The target is FHS79_001107, a UPF0102 family protein from Alphaproteobacteria. The site is a helix that runs from an arginine-rich end into a largely hydrophobic stretch, flanked by strand residues and a loop rich in proline and tryptophan.

Target sequence: MPGRRQRAERRGRWAEAAAALYLQAKGYRILARRVRTRVGEVDIVARHGDTLVFVEVKLRSTLDSGHQALHPAARQRIDAAARVLTPRYLGACTTTRIDAVLIRPWGWPQHLIAAWRETGRWT

The starting design is a 69-residue helical minibinder: MTEKELKKKIKEHKEFIATQRDLIKEVEELKAEDEPGEEDAQIAAFLKKFYKILEALEKTLEILEEMAQ

Predicted complex (target, then binder):
């Protein structure tokens, strides 16, 4: 009875764990994972220096799907969730940021710092 | 570096190493629940890099602990 949906869910969990592993190795402190709010779920909440970072994780299983993680609907959902979560996690941080991490089976993860903002860039 | 600063650095390194180990184990366990496939070699290569990072972190911790003795 395990099927495509169950395998897709396990791959999503795997991708999120892999993204957390990758971010931790880059010096991010993982504060929480799979945090639910009334307006949506945030995959990873992390801190990097003085910045509170909300991270969306995507598993890329095709060669040509590079921009799909940046859809405006995803931006709106993540922005809303970040606003709800900021008071809970801000602590001593002085700013917030929304990032995306793309997990690629054929390569190293891609980390888009400040995704959905004018200054976003790949690292 | 003061003794207080060194002890703080050791504690932070231990926490970082523990988190790294837990995450590696989680990735391995989630992959083990899946069927073998072409992605297995890529996931193994991904994990191998993080095992090397973990090894380097553990060696750094040994040095820090020796400095504190």
């Amino acid at each position: 009875m395990p099927g495509r949906r169950q395998r897709a869910e396990r791959r999503g969990r795997w991708a999120e764990a892999a993204a957390a592993l990758y971010l931790q190795a880059k010096g991010y402190r993982i504060l929480a994972r799979r945090v639910r709010t009334r307006v949506g779920e945030v995959d990873i909440v992390a801190r990097h220096g003085d910045t509170l970072v909300f991270v969306e994780v995507k598993l890329r299983s095709t060669l040509d799907s590079g921009h799909q993680a940046l859809h405006p609907a995803a931006r709106q959902r993540i922005d809303a969730a970040a606003r709800v979560l900021t008071p809970r996690y801000l602590g001593a941080c002085t700013t917030t940021r929304i990032d995306a991490v793309l997990i690629r089976p054929w390569g190293w993860p891609q980390h888009l710092i400040a995704a959905w903002r004018e200054t976003g860039r790949w690292t | 570096m003061t003794e207080k600063e060194l002890k703080k650095k050791i504690k932070e390194h231990k926490e970082f190493i523990a988190t790294q180990r837990d995450l590696i184990k989680e990735v391995e366990e989630l992959k083990a629940e899946d069927e073998p496939g072409e992605e297995d070699a890529q996931i193994a290569a991904f994990l191998k890099k993080f095992y090397k990072i973990l090894e380097a972190l553990e060696k750094t911790l040994e040095i820090l602990e020796e400095m504190a003795q």

All structures and binding outcomes here are computed, and none has been checked by experiment. Each candidate makes substitutions in the current lead, the best binder so far, and is compared with it.

Does the binder hold on more tightly with p.Glu26Val and p.Phe46Ile? Its Glu26 rests on target Ala17 and forms a salt bridge with Arg33, while its Phe46 nestles among target Ala18, Leu21, Trp108 and Pro109. Seemingly not; the predicted grip loosens. No reliable pose emerges, and either the lost charge or the lost ring could be responsible.

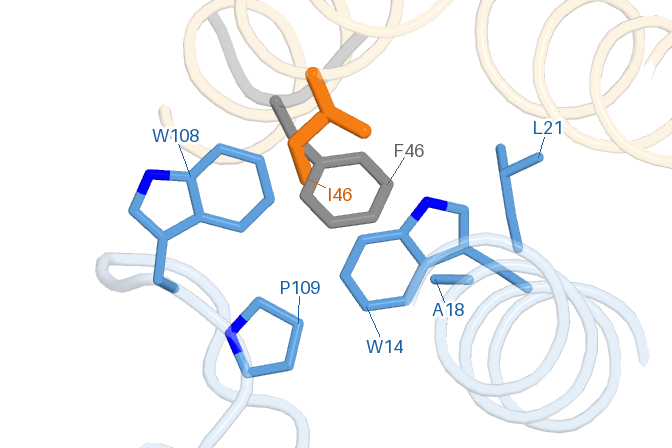
Here is p.Phe46Ile, old side chain gray and new orange, with target Trp14, Ala18, Leu21, Trp108 and Pro109 in blue. In every panel, a dashed line is a polar contact in that particular model; the text follows the consensus of the predictions, so the two can differ.

Does p.Gln20Val weaken the hold? In the binder's first helix, Gln20 touches target Leu21 and hydrogen-bonds to Gln24. Yes, the modelled hold is reduced. The binder's placement becomes uncertain, perhaps because valine has neither glutamine's reach nor its amide.

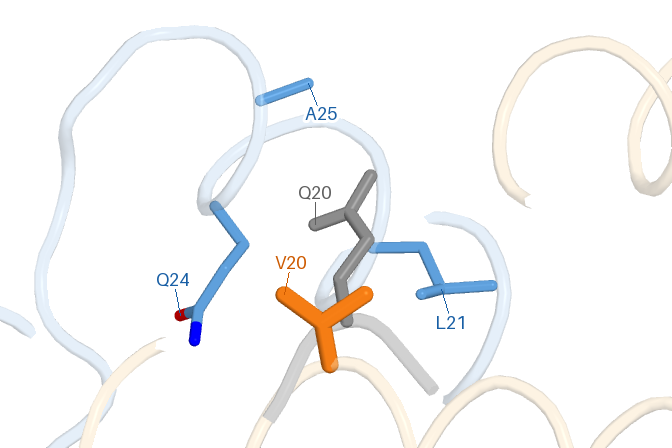
The p.Gln20Val site appears with target Leu21, Gln24 and Ala25.

Should a candidate with p.Lys31Tyr and p.Gln42Leu bind worse than the current lead? Binder Lys31 grazes target Trp14; binder Gln42 lies against target Pro105 and Trp106, hydrogen-bonding to the latter's backbone. No, it is expected to bind about the same, and the lead stays. Tyrosine still only grazes Trp14, and leucine keeps both loop contacts without the hydrogen bond. Binder Gln20 also loses its bond to target Gln24, suggesting that neither bond is essential.

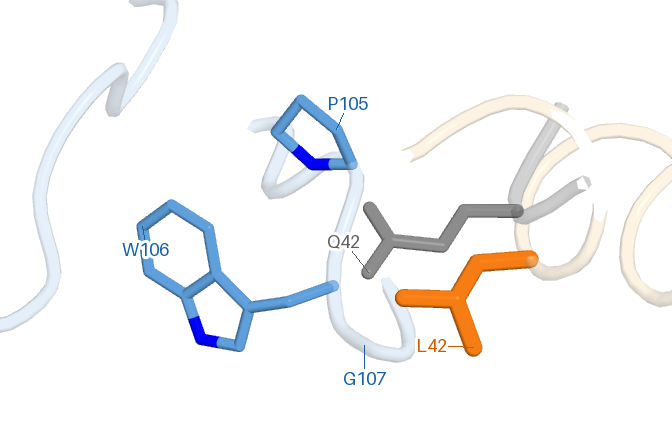
This view shows p.Gln42Leu beside target Pro105, Trp106 and Gly107.

Do p.Asp34Gly and p.Phe50Ile tighten the grip? Asp34, in the binder's loop, brushes target Arg10 and Arg11, while Phe50, in its second helix, meets target Leu21, Tyr22, Ala25 and Trp108. The prediction says yes, and this becomes the current lead. Glycine skims Arg10, and isoleucine keeps only Leu21 and Trp108. A smaller side chain may seat more easily, or glycine may relax the loop; the two effects cannot be separated.

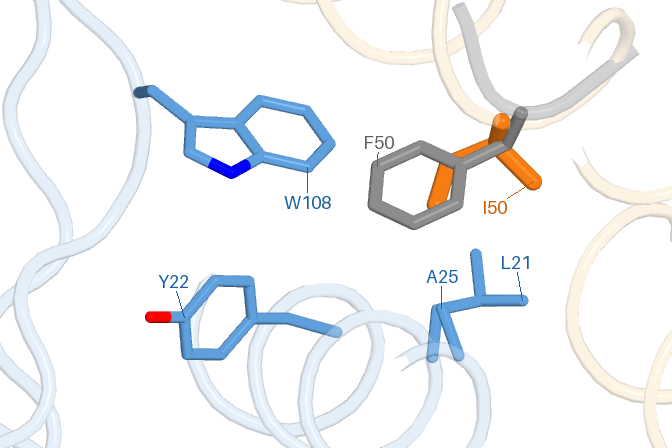
Target Leu21, Tyr22, Ala25 and Trp108 are drawn around p.Phe50Ile.

Does p.Phe46Lys reduce the hold? The binder's Phe46 now contacts target Trp14, Ala18, Leu21, Tyr22, Trp108 and Pro109. Yes, the predicted hold falls sharply. There is no dependable pose, probably because burying a charge in this hydrophobic pocket is costly.

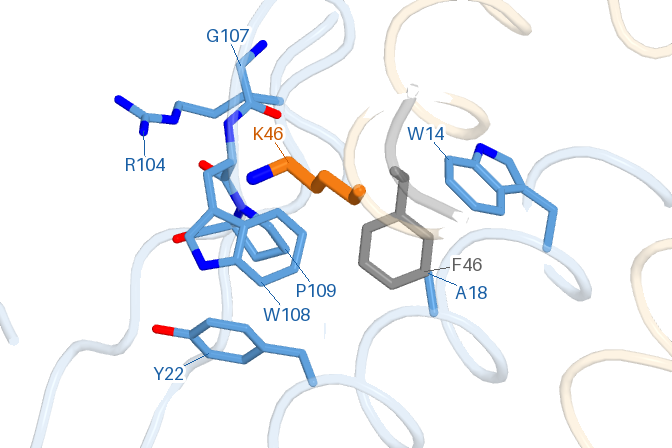
Laid onto the earlier pose, p.Phe46Lys appears with target residues including Trp14, Tyr22, Trp108 and Pro109.

Should we expect worse binding from p.Ile24Thr, at a first-helix position that leans on target Leu21? Yes, it is predicted to bind worse than the current lead. Threonine hardly reaches Leu21, and being smaller and more polar, it probably covers that leucine poorly.

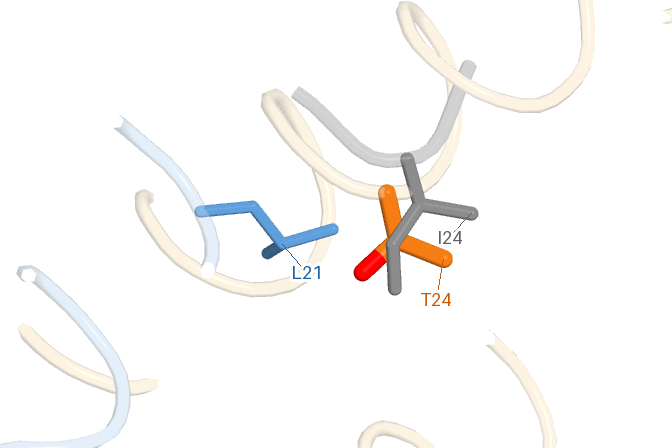
The p.Ile24Thr substitution is shown beside target Leu21.

Does the binder grip harder with p.Val27Glu, which replaces a valine seated against target Trp14 and Ala17? Seemingly not; the computed grip is far looser. No trustworthy pose results. Glutamate would probably have to shed water against this nonpolar patch with little in return.

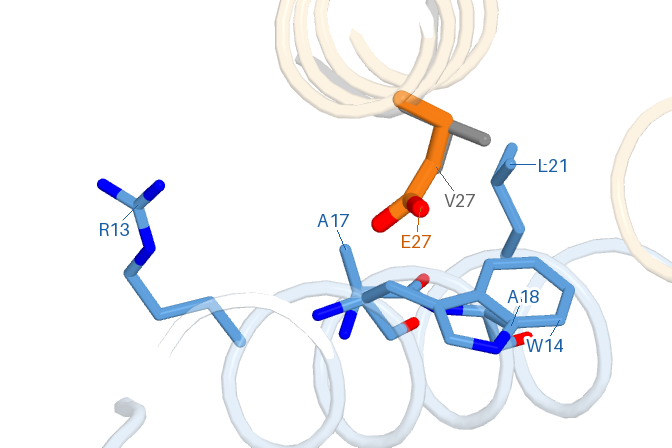
Laid onto the earlier pose, p.Val27Glu appears with target Arg13, Trp14, Ala17, Ala18 and Leu21.

Is the hold weakened by p.Arg21Lys, at a first-helix position with no lasting target contact? No, the predicted hold becomes firmer, and the substitution joins the current lead. Lysine makes no lasting contact either, and binder Leu30 loses touch with target Trp14, so the contacts do not explain the gain.

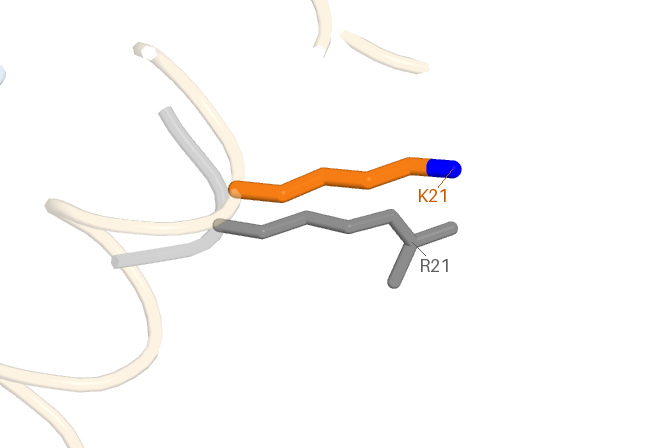
The p.Arg21Lys site has no target residue near enough to draw.

Should p.Leu30Phe with p.Glu39His bind worse than the current lead? Binder Leu30 rests on target Arg13, and binder Glu39 just reaches target Arg11. Yes, predicted binding is far worse. Phenylalanine trades Arg13 for target Arg10 and Trp14, and histidine meets target Pro105. Among other shifts, binder Glu33 loses its salt bridge to Arg13. The bulky ring may displace the helix, or removing an acid near the arginines may hurt.

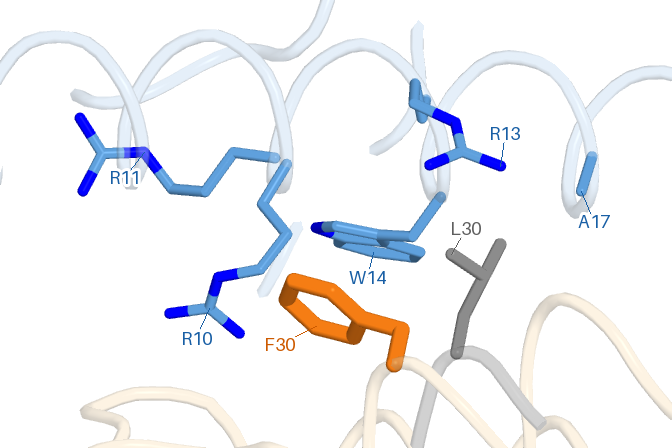
This view shows p.Leu30Phe with target Arg10, Arg11, Arg13, Trp14 and Ala17.

Does p.Ile24Trp, at the binder isoleucine that covers target Leu21, give a tighter grip? Apparently not; the modelled grip loosens greatly. The pose is unreliable, but tryptophan may simply be too large. Taken with threonine, this suggests a need for a medium-sized hydrophobic side chain.

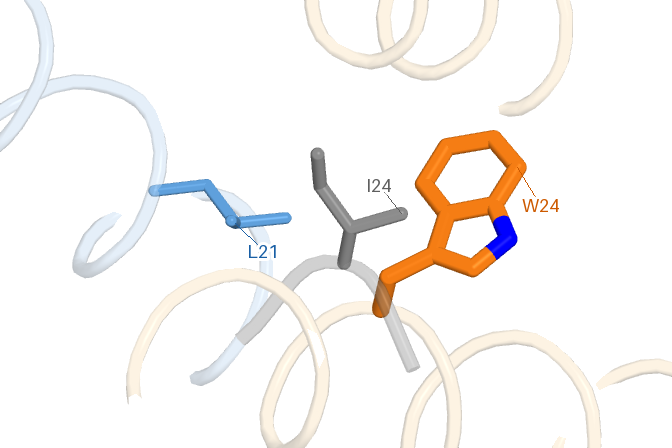
Target Leu21 is drawn next to p.Ile24Trp.

Do p.Phe16Asn and p.Ile50Leu reduce the hold? Binder Phe16 lies over target Gln24 and Gly27, with a backbone hydrogen bond to Gln24; binder Ile50 touches target Leu21 and Trp108. Yes, the computed hold is much weaker. Asparagine meets target Arg29 instead, and leucine keeps only Leu21. Binder Thr19 and Leu23 also leave target Gln24, and binder Ile24 leaves Leu21, suggesting a wider slip that either substitution could cause.

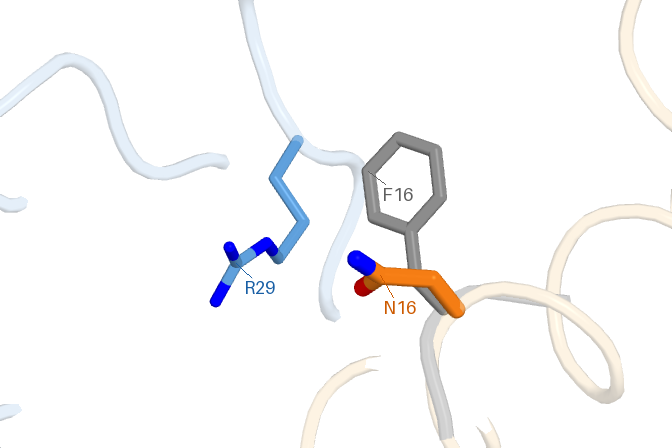
With the old binder laid onto the new pose, p.Phe16Asn appears beside target Arg29.

Should p.Phe46Met fall behind the current lead? The binder's ring sits among target Ala18, Leu21, Tyr22, Trp108 and Pro109. Yes, it is expected to bind far worse. Methionine retains only Leu21 and Tyr22, and contacts along the binder's first helix rearrange. Hydrophobicity alone seems insufficient: the isoleucine, lysine and methionine results all fit a pocket that prefers a broad, flat ring.

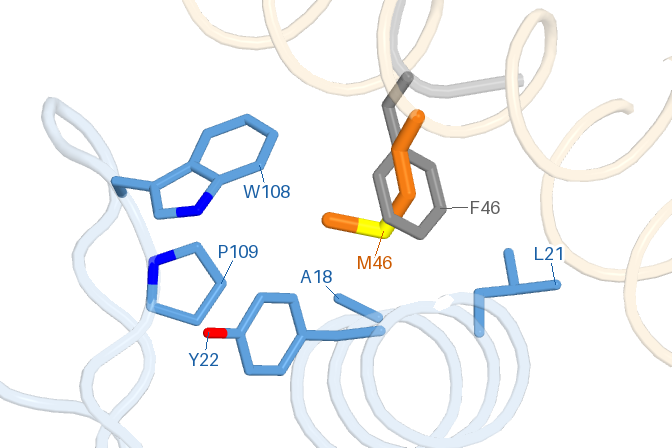
With the old binder laid onto the new pose, p.Phe46Met appears with target Ala18, Leu21, Tyr22, Trp108 and Pro109.

Is the grip tighter with p.Phe16Ile and p.Lys49Asp? Binder Phe16 covers target Gln24 and Gly27, and binder Lys49 lies against target Trp108. Seemingly not; the predicted grip slackens. Isoleucine keeps the contact and backbone bond with Gln24 but misses Gly27, while aspartate still touches Trp108. Other contacts shift, including a new salt bridge from binder Glu15 to target Arg29. Isoleucine may cover too little, or a short acid may suit tryptophan's face less well than lysine does.

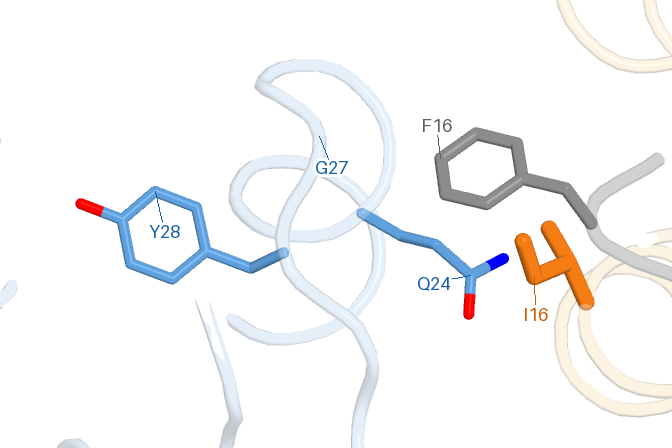
The p.Phe16Ile site is shown with target Gln24, Gly27 and Tyr28.

Does p.Ile43Val, at a second-helix residue pressed against target Trp14, lessen the hold? Yes, the modelled hold is reduced. Valine still touches Trp14, binder Leu30 regains it, and binder Glu39 forms a salt bridge with target Arg11. These contacts do not explain the decline, though the missing carbon may leave a looser fit.

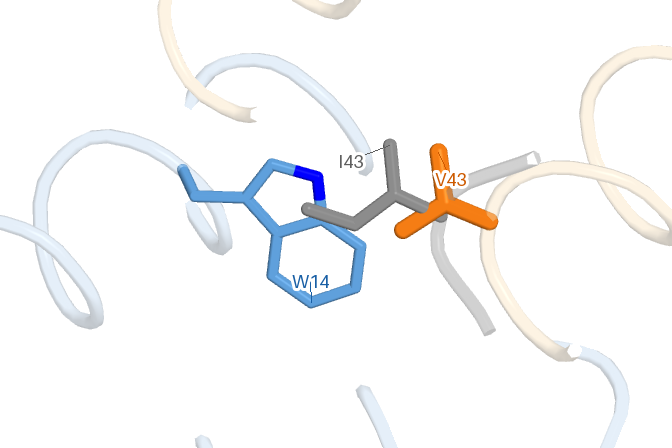
Here p.Ile43Val is drawn with target Trp14.

Should p.Leu30Ile, replacing the binder leucine beside target Arg13, bind worse than the current lead? No, it is predicted to bind far better, and it takes over as lead. Isoleucine touches target Arg13 and Trp14 and makes a backbone hydrogen bond to Arg10. Binder Gln20 now bonds to target Gln24 and binder Gln42 to the backbone of target Arg104, although binder Val27 loses target Leu21. Branching nearer the backbone may fit this spot better than leucine or a bulky phenylalanine does.

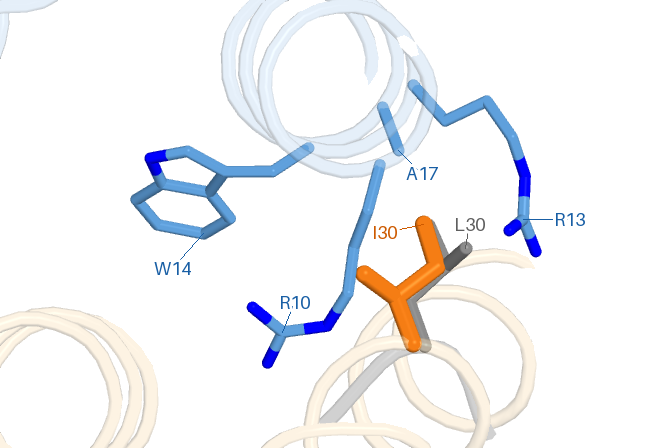
Target Arg10, Arg13, Trp14 and Ala17 are shown around p.Leu30Ile.

Do p.Glu33Asp and p.Gly34Asn make the binder cling more tightly? Its Glu33 forms a salt bridge with target Arg13, and its Gly34 skims target Arg10. Seemingly not; the computed grip is far weaker. Aspartate only brushes those arginines, and asparagine hardly touches Arg10. Binder Gln20 and Ile30 lose their hydrogen bonds, and binder Glu39 loses a salt bridge to Arg10. The shorter acid may lack reach, or the loop may need glycine's flexibility.

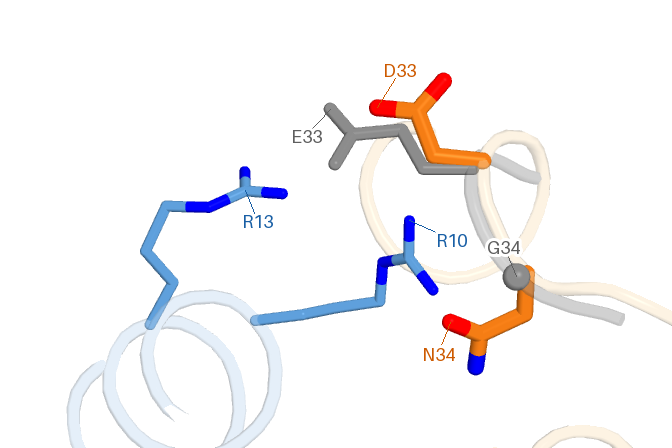
Both p.Glu33Asp and p.Gly34Asn appear with target Arg10 and Arg13.

The best design overall carries p.Arg21Lys, p.Leu30Ile, p.Asp34Gly and p.Phe50Ile. It has a confidently modelled interface and is predicted to bind far better than the start.

Final sequence: MTEKELKKKIKEHKEFIATQKDLIKEVEEIKAEGEPGEEDAQIAAFLKKIYKILEALEKTLEILEEMAQ

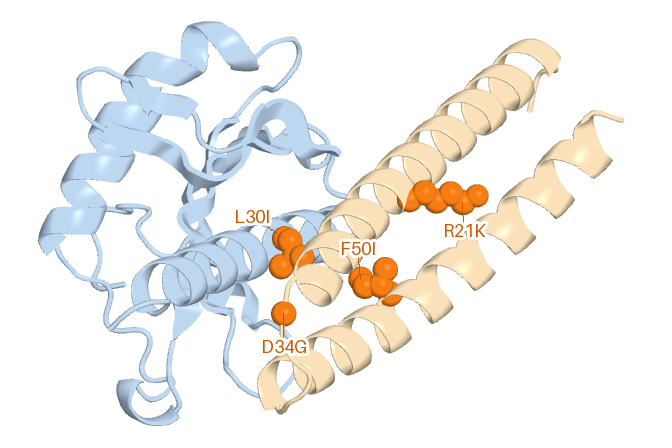
The final complex has the target in pale blue, the binder in pale orange and side chains changed from the start as orange spheres.

Against this target, the predictions favor a closely fitted hydrophobic core. Binder Phe46 fills the pocket between the target's helix and its Trp108 and Pro109. Binder Val27, Ile30 and Ile43 gather around target Trp14, while binder Ile24 and Ile50 cover target Leu21.

At the edges, the favored binder keeps Phe16 over target Gly27, Lys49 against target Trp108, and glutamates at 26, 33 and 39 paired with target Arg33, Arg13 and Arg10, respectively. These choices, like binder Gly34 and Ile50, rest only on paired substitutions and are less certain. Binder Lys21 is favored for no visible reason. The predictions argue most clearly against putting charge at binder positions 27 or 46, removing the ring at 46, shortening 43, or making 24 polar or oversized.